Target, a bacterial type II toxin-antitoxin mRNA interferase toxin of the RelE/StbE family: MIYSVKFTHQAEEDIVRLDKPIAQHVSNKIDWLSQSIEYITPFPFGDKYKGKYKLRVGDWRVIYSFEHTTQIITVYAVRHRSEVYKI

Starting antibody Fv: VH: EVQLVESGGGLVQPGGSLRLSCAASGFTFDRGAIHWVRQAPGKGLEWVASILAYYDKPSYADSVKGRFTISADTSKNTAYLQMNSLRAEDTAVYYCARGNSSSESYYSWRSPMHYWGQGTLVTVSS VL: DIQMTQSPSSLSASVGDRVTITCRASQSINPRLAWYQQKPGKAPKLLIYSASTLQSGVPSRFSGSRSGTDFTLTISSLQPEDFATYYCQQNNDDWTFGQGTKVEIK

Co-folded model of the target and the binder:
């Protein structure tokens, strides 16, 4: 089933600041995730981001979590691959 | 209750300028877009400009780029459309519109237009 | 730039008829398509967003569907208050409207 997508304030800021083509690609991949999450094996982060997963979009990473019971995906950040571990 | 009230419409000569205002009440400006949409007499709807006020990120239809400037003053809960170099084809009712953030439409910069003002008429004529 | 081609431009129908209005996008817009109703002298009213989600307070006789880049608004049993002009709008990249469909009484 299609999950609802929620963005944290940080995730919205991250996406709004992307160049338009990149923002579109990221948004399209998040849409794909919302339609596919029940059928894929999410790629977990290590201990630093416990309980969160990453979605690869070219050189960018979407940091998210999901809850099957509510059918909500929460997007926490969108970061360049070179910056994803620098929190 | 959410309300949007446009003002500043009127008669102006070609080449002239006019500034429209959209005063919002019943909500504070959030991360959603504020839009201007126009409708020429007897014609369809045409998107003109939008702004993500929290991010100071405007966008414009090609027909108005370079001539119109959208802005917002979040302290006054008001958006503006500065229209310069007006042409006869800019004659229209100008609506202010905005989306509603909900759990089912978390793309705040891409939400549909849930709320609309009553419109303000701009006439560009010699 | 995403173009929205709406058809028909007008139609005549009787109360109780099933009415179908179609919008075609020039490229993929995913489900980011809204439908609006506008009556003369009034501002537009949102009916449907995300292609098929009914806005709160809109009668259930209105429905939306999607097949690829083709989007359809259906009124299952037309009522007297449904005679109006209908617009589709994509909100995937900027906010582009279709040209409108006027639904008139037969």
């Amino acid at each position: 089933m299609i999950y609802s997508v929620k963005f944290t304030h940080q995730a919205e800021e991250d996406i709004v600041r992307l160049d338009k083509p990149i923002a579109q690609h990221v948004s399209n991949k998040i849409d794909w995730l919302s339609q596919s999450i029940e059928y894929i094996t999410p790629f977990p982060f290590g201990d630093k981001y416990k309980g969160k997963y990453k979605l690869r979009v070219g050189d960018w990473r979407v940091i998210y979590s999901f809850e099957h019971t509510t059918q909500i995906i929460t997007v926490y950040a969108v970061r360049h691959r070179s910056e994803v571990y620098k929190i | 209750e959410v309300q949007l009230v446009e003002s500043g419409g009127g008669l102006v000569q070609p080449g002239g300028s006019l500034r429209l205002s959209c005063a919002a009440s019943g909500f504070t400006f959030d991360r959603g877009a504020i839009h201007w949409v126009r409708q020429a007499p007897g014609k369809g709807l045409e998107w003109v400009a939008s702004i993500l006020a929290y991010y100071d990120k405007p966008s414009y239809a090609d027909s108005v780029k370079g001539r119109f400037t959208i802005s917002a003053d979040t302290s006054k809960n008001t958006a503006y459309l500065q229209m310069n170099s007006l042409r006869a084809e800019d004659t229209a009712v100008y609506y202010c519109a905005r989306g509603n953030s909900s759990s089912e439409s978390y793309y705040s910069w891409r939400s549909p237009m849930h709320y609309w003002g009553q419109g303000t008429l701009v006439t560009v004529s010699s | 730039d995403i173009q929205m081609t709406q058809s028909p431009s007008s139609l005549s129908a009787s109360v109780g008829d099933r009415v179908t209005i179609t919008c075609r996008a020039s490229q993929s817009i995913n489900p980011r398509l809204a439908w609006y109703q506008q009556k003369p002298g009034k501002a537009p009213k949102l009916l449907i967003y995300s292609a098929s989600t009914l806005q709160s307070g809109v009668p259930s006789r209105f429905s939306g569907s999607r097949s690829g880049t083709d989007f359809t608004l259906t009124i299952s049993s037309l009522q007297p208050e449904d005679f109006a002009t209908y617009y589709c709008q994509q909100n995937n990249d900027d906010w582009t409207f279709g040209q409108g469909t006027k639904v008139e009484i037969k």

The starting design covered a largely helical site. Its heavy chain met His9, Glu12 and a hydrophobic patch of Phe7, Ile15 and Val16, while its light chain formed salt bridges with Lys20 and Asp31. Numbering is sequential along each chain; antibody residues are marked heavy or light, and all others are the target's.

All structures and binding outcomes were computed, and none was measured. Each mutant was compared with the parent sequence, the best design up to that point.

## Heavy 52 and 55

Swapping heavy Leu52 to Phe and heavy Tyr55 to Lys was predicted to reduce affinity. In CDR-H2, the leucine had rested on Val16, while the tyrosine had hydrogen-bonded to Glu12 and lain against Glu13 and Val16. Losing that ring may have mattered, but the mutant could not be placed reliably.

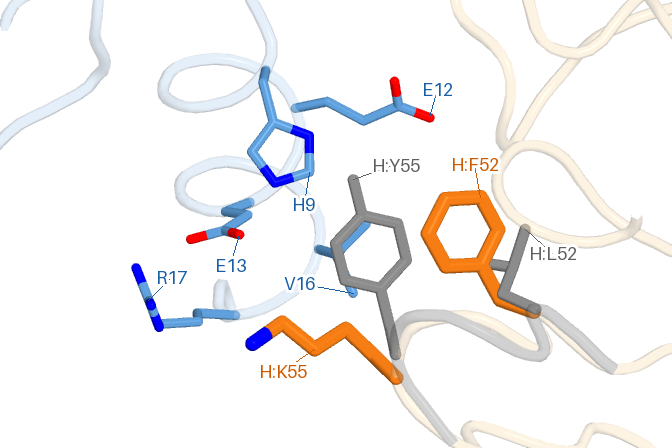
Heavy Tyr55 to Lys and Leu52 to Phe near Glu12 and Val16, with old side chains gray, new ones orange and target residues blue. The close-ups each come from a single predicted structure, whose polar contacts are dashed; the text goes by what most predictions agree on, which may be fewer bonds.

## Heavy 31 and light 92

With heavy Arg31 to His and light Asn92 to Tyr, the modelled mutant engaged the target less strongly than the parent sequence. The arginine had hydrogen-bonded to His9 and paired with Glu12; the asparagine had only grazed Gln24 and Asn28. The pose was uncertain, but a shorter, mostly neutral histidine would probably lose the salt bridge.

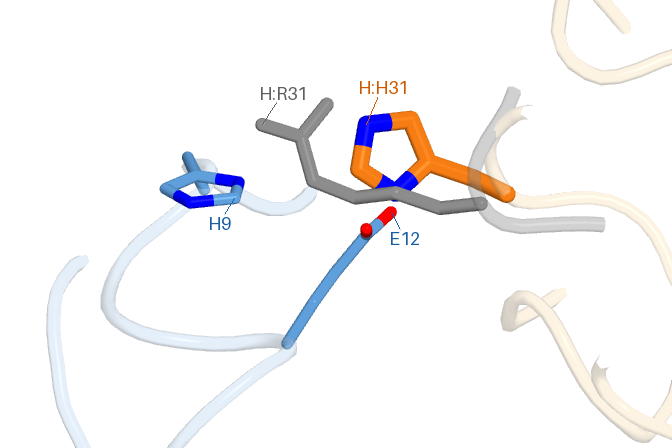
Heavy Arg31 to His beside His9 and Glu12.

## Heavy 102 and 109

Once heavy Ser102 to Asp and heavy Trp109 to Arg were made, the predicted interaction was severely undermined. The serine had no lasting contact, whereas the tryptophan had covered Phe7, Glu12, Ile15 and Val16. No dependable pose emerged, though a charge would plausibly suit that largely nonpolar patch poorly.

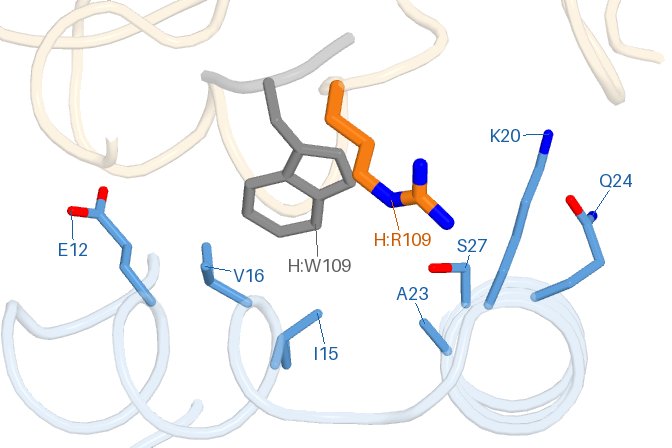
Heavy Trp109 to Arg near Ile15 and Val16.

## Heavy 31 and light 94

Heavy Arg31 to Tyr with light Asp94 to Gln lowered computed affinity. The swaps removed the charges that had paired with Glu12 and Lys20, respectively. Either loss could have contributed, and the new contacts remained unresolved.

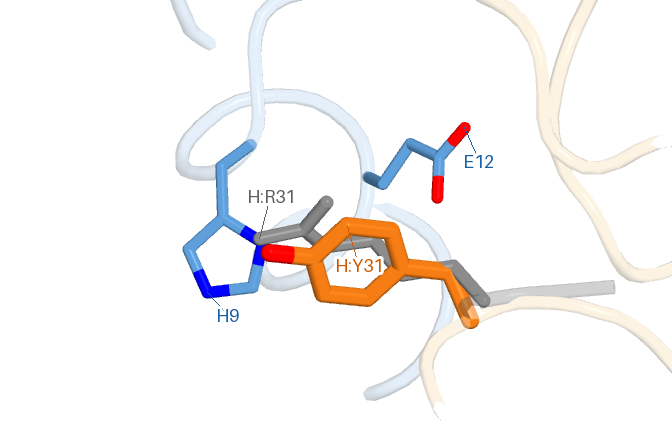
Heavy Arg31 to Tyr beside His9 and Glu12.

## Heavy 52, 106 and 108

The mutant combining heavy Leu52 to Tyr, heavy Tyr106 to Phe and heavy Ser108 to Ala was expected to bind less strongly than the parent sequence. It enlarged the residue against Val16 and removed hydroxyls from a ring skimming Val5 to Phe7 and from a serine bonded to Glu12. Without a trustworthy pose, the cause stayed unclear.

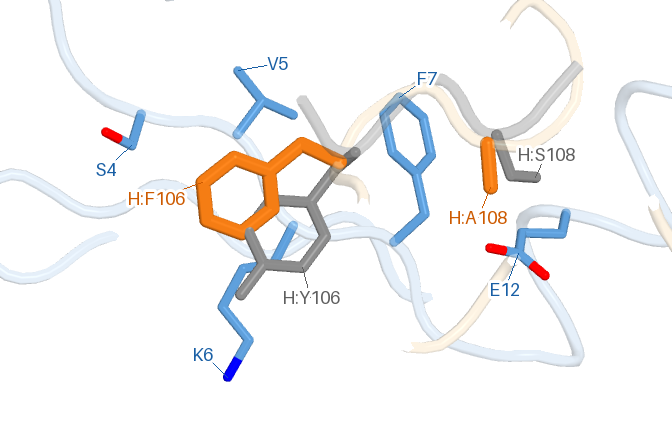
Heavy Tyr106 to Phe and Ser108 to Ala near Phe7 and Glu12.

## Heavy 105, 107 and 108

After heavy Ser105 to Gly, heavy Tyr107 to Asn and heavy Ser108 to Pro, the predicted interaction was greatly strengthened. The pose shifted with these CDR-H3 swaps. Heavy Asn107 hydrogen-bonded to Gln24 and Ser27, replacing the tyrosine's contacts with Phe7 and Asp31. Heavy Pro108 traded a hydrogen bond with Glu12 for packing against Val16, and heavy Gly105 brushed Glu12, where serine had made no steady contact.

Glycine permits unusual backbone angles and proline restricts them, so together they may have reshaped the loop to fit. No swap could be credited alone, and all three were carried forward.

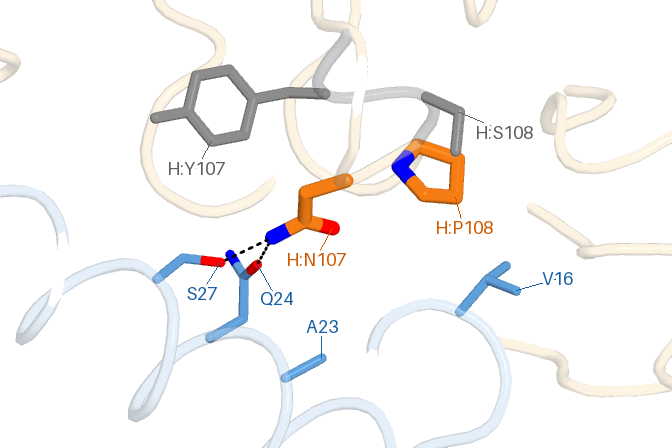
Heavy Tyr107 to Asn and Ser108 to Pro near Val16, Gln24 and Ser27, with the old binder laid onto the new pose.

## Heavy 52 and light 31

Heavy Leu52 to Phe with light Pro31 to Phe enhanced predicted affinity. Heavy Phe52 settled against Val16, which the leucine by then hardly reached. In CDR-L1, where proline had held no contact, light Phe31 lay against Ile2, Asp31 and Gln35. Either ring may have helped by burying more surface. Heavy Arg31 also regained its contact with His9, lost in the pose shift. Both swaps entered the parent sequence.

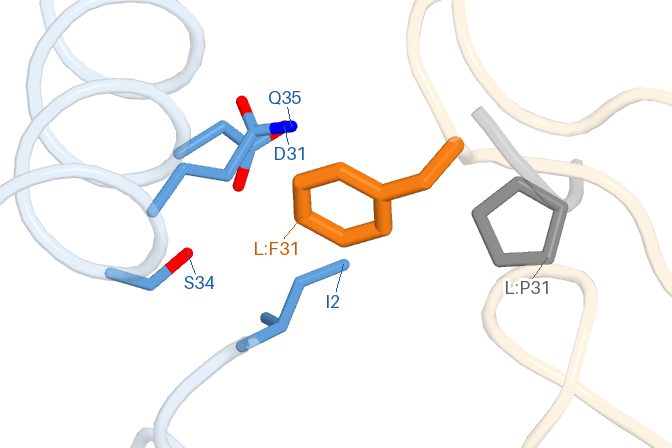
Light Pro31 to Phe among Ile2, Asp31 and Gln35.

## Heavy 107

The heavy Asn107 to Asp mutant engaged the target about as strongly as the parent sequence in the model. Both similarly sized side chains lay against Phe7 and hydrogen-bonded to Ser27, suggesting that shape mattered more than charge. Asparagine was retained.

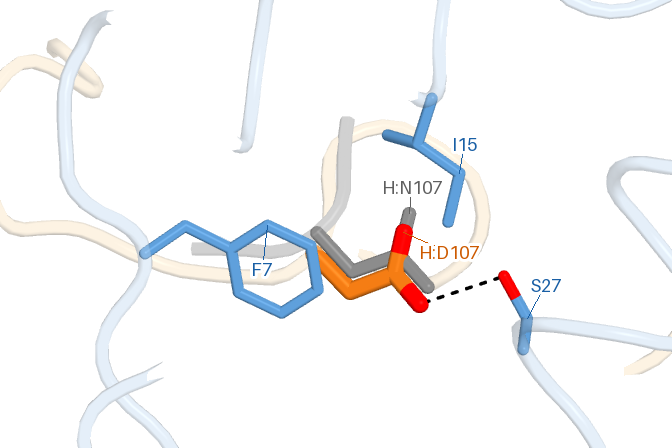
Heavy Asn107 to Asp beside Phe7 and Ser27.

## Heavy 52 and 109, light 32

With heavy Phe52 to Tyr, heavy Trp109 to Tyr and light Arg32 to Leu, the computed interaction was roughly preserved. Heavy Tyr52 still covered Val16. Heavy Tyr109 kept Ile15 and Ala23 but lost Val16, Lys20 and a hydrogen bond to the Ile15 backbone, while light Leu32 gave up the Asp31 salt bridge. New hydrogen bonds from CDR-H1 to Glu12 and the Phe7 backbone may have compensated. The swaps were not kept.

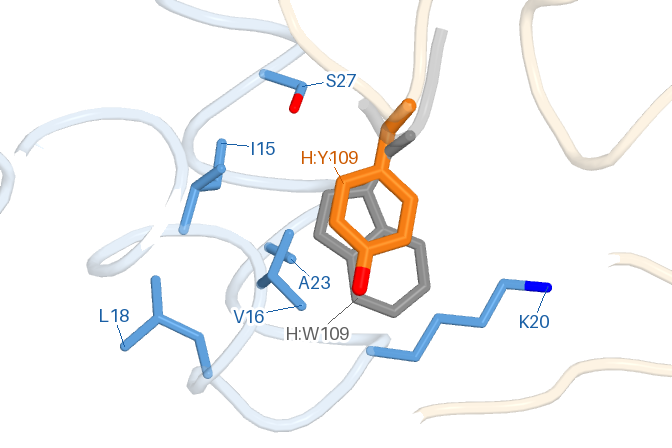
Heavy Trp109 to Tyr near Ile15 and Ala23.

## Heavy 31 and 109

Heavy Arg31 to Lys with heavy Trp109 to Gly sharply reduced predicted affinity and left no reliable pose. Lysine retained the charge of the arginine, which had been bonding to His9 and Glu13. Glycine removed the entire ring system covering Ile15, Val16, Lys20 and Ala23, making it the likelier cause.

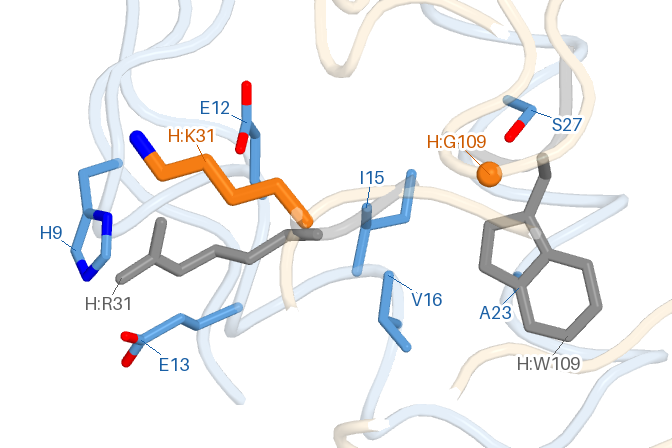
Heavy Trp109 to Gly and Arg31 to Lys near Ile15, Val16, His9 and Glu13, with the mutant laid onto the earlier pose.

## Heavy 57, 105 and 107

The mutant carrying heavy Lys57 to Arg, heavy Gly105 to Trp and heavy Asn107 to Asp was predicted to bind far less strongly than the parent sequence. The lysine had hydrogen-bonded to the backbone of Val16, Arg17 and Leu18; arginine reached only Val16. Heavy Trp105 leaned on Ser4 but lost the glycine's backbone pairing with Phe7, and heavy Asp107 scarcely met Phe7 or Ser27. Since aspartate alone had been tolerated, the other swaps probably disturbed the fit.

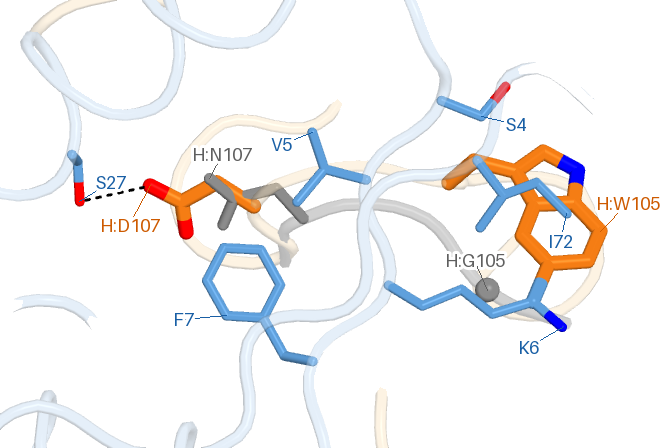
Heavy Gly105 to Trp and Asn107 to Asp near Ser4, Phe7 and Ser27, with the old binder laid onto the new pose.

## Heavy 52 and 101

Once heavy Phe52 to Trp and heavy Ser101 to Phe were introduced, the modelled interaction was badly undermined. The tryptophan lost hold of Val16. Heavy Phe101 met Glu12, which the serine had not steadily touched, while heavy Pro108 lost its contact there. Either larger side chain may have crowded the interface.

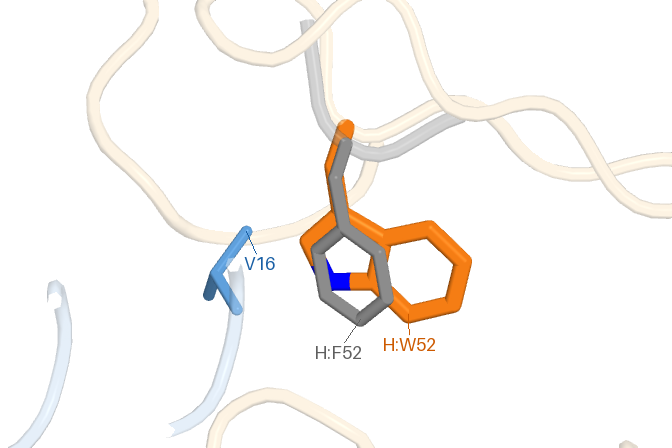
Heavy Phe52 to Trp beside Val16.

## Heavy 110

Heavy Arg110 to Gly caused a large fall in predicted affinity. This CDR-H3 arginine had hydrogen-bonded to Gln24 and Asn28, lain along Ser27 and formed a salt bridge with Asp31. Glycine kept none of this, and CDR-H2 also lost contacts, suggesting that the long cationic side chain anchored the wider interface.

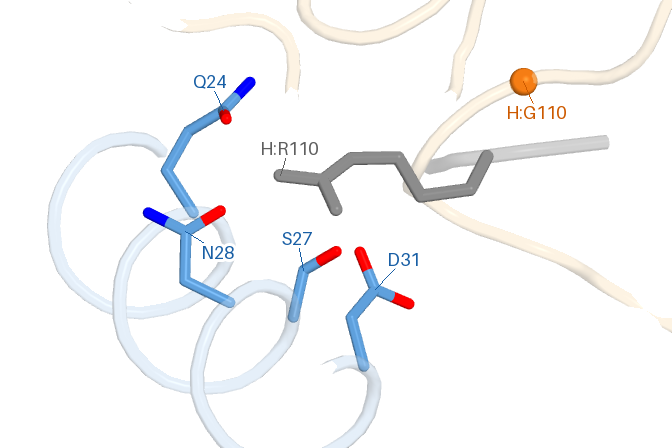
Heavy Arg110 to Gly beside Gln24, Ser27, Asn28 and Asp31.

## Light 94

The light Asp94 to Glu mutant was computed to engage the target much less strongly than the parent sequence. The Lys20 salt bridge survived, so the local contact did not explain the result. The longer side chain may have displaced the light chain, since light Phe31 lost Asp31 and Gln35.

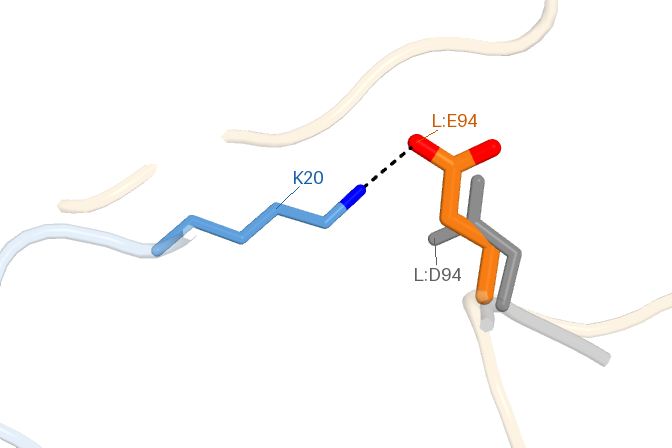
Light Asp94 to Glu beside Lys20.

## Heavy 109

With heavy Trp109 to Tyr alone, the predicted interaction was essentially preserved. Tyrosine again gave up Val16, Lys20 and the backbone hydrogen bond, suggesting that an aromatic ring over Ile15 and Ala23 sufficed. Tryptophan stayed in the parent sequence.

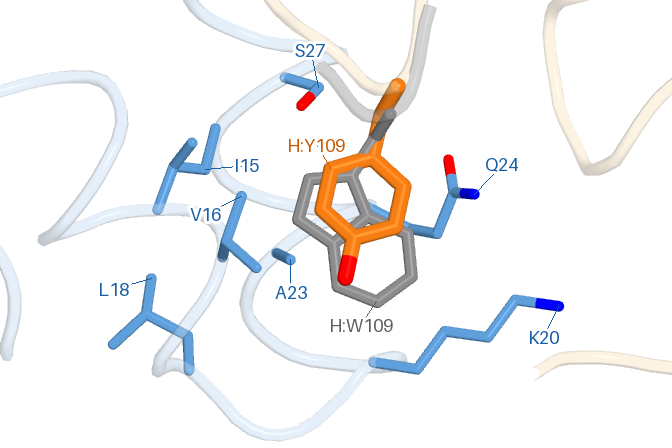
Heavy Trp109 to Tyr near Ile15, Val16 and Ala23.

## Light 92

Light Asn92 to Tyr enhanced modelled affinity. Asparagine had barely reached Gln24 and Asn28 from CDR-L3, whereas the longer tyrosine both packed against Asn28 and hydrogen-bonded to it, which probably accounted for the gain. Its earlier setback had involved a different parent sequence and the loss of heavy Arg31. The swap was carried forward.

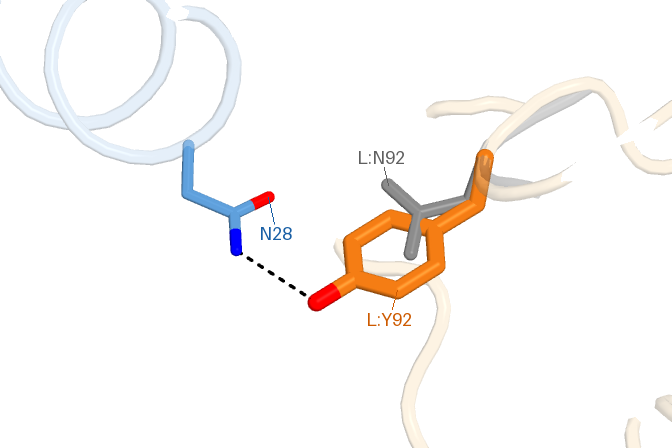
Light Asn92 to Tyr beside Asn28.

## Heavy 107

The heavy Asn107 to Tyr mutant was expected to bind far less strongly than the parent sequence. The restored tyrosine lost the Ser27 hydrogen bond but added contacts with Val5, Ile30 and Asp31. Meanwhile, heavy Phe52 left Val16, and heavy Tyr55 and heavy Lys57 no longer packed against Arg17. The ring may have gained local contacts by tilting CDR-H2 away.

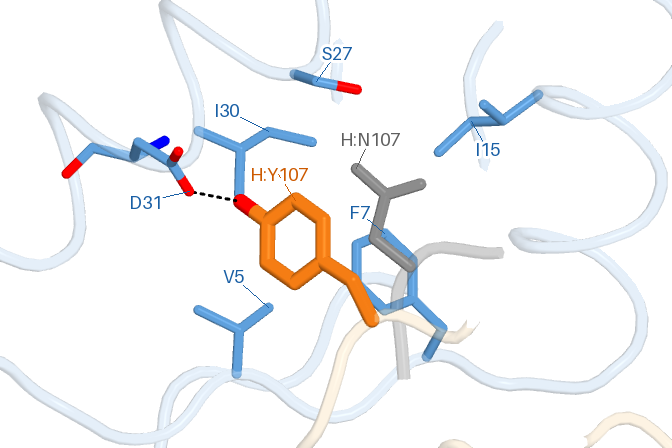
Heavy Asn107 to Tyr among Val5, Phe7, Ser27, Ile30 and Asp31.

## Final design

The best design, predicted to bind far more strongly than the start, carried heavy Phe52, Gly105, Asn107 and Pro108 with light Phe31 and Tyr92.

Final sequence: VH: EVQLVESGGGLVQPGGSLRLSCAASGFTFDRGAIHWVRQAPGKGLEWVASIFAYYDKPSYADSVKGRFTISADTSKNTAYLQMNSLRAEDTAVYYCARGNSSSEGYNPWRSPMHYWGQGTLVTVSS VL: DIQMTQSPSSLSASVGDRVTITCRASQSINFRLAWYQQKPGKAPKLLIYSASTLQSGVPSRFSGSRSGTDFTLTISSLQPEDFATYYCQQNYDDWTFGQGTKVEIK

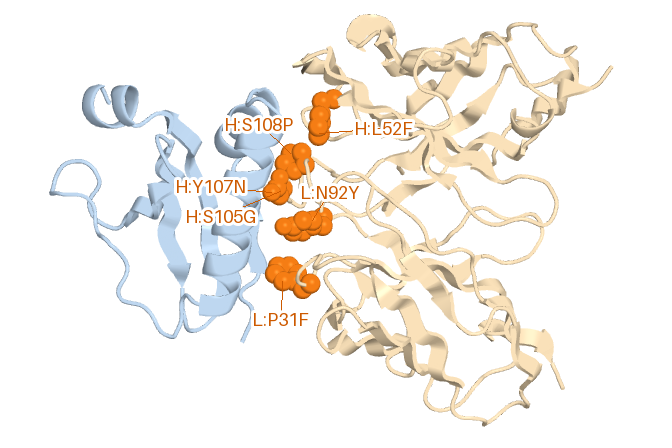
The final complex, with the target pale blue, the binder pale orange and side chains differing from the start as orange spheres.

The predictions favored a CDR-H3 with glycine at heavy 105 pairing with the Phe7 backbone, a small polar residue at heavy 107 beside Ser27, and proline at heavy 108 against Ile15 and Val16. They also favored an aromatic ring at heavy 109 over Ile15 and Ala23, and arginine at heavy 110 spanning Gln24 to Asp31.

Around this core, the preferred design placed phenylalanines at heavy 52 and light 31 against Val16 and Ile2, tyrosine at light 92 against Asn28, and heavy Tyr55 and Lys57 along Val16 and Arg17. Heavy Arg31 complemented Glu13, and aspartates at light 93 and 94 complemented Lys20.

The models disfavored removing the heavy 110 side chain, enlarging heavy 107 or lengthening light 94. Less certainly, because other swaps accompanied them, they disfavored arginine or glycine at heavy 109 and tryptophan at heavy 52 or 105.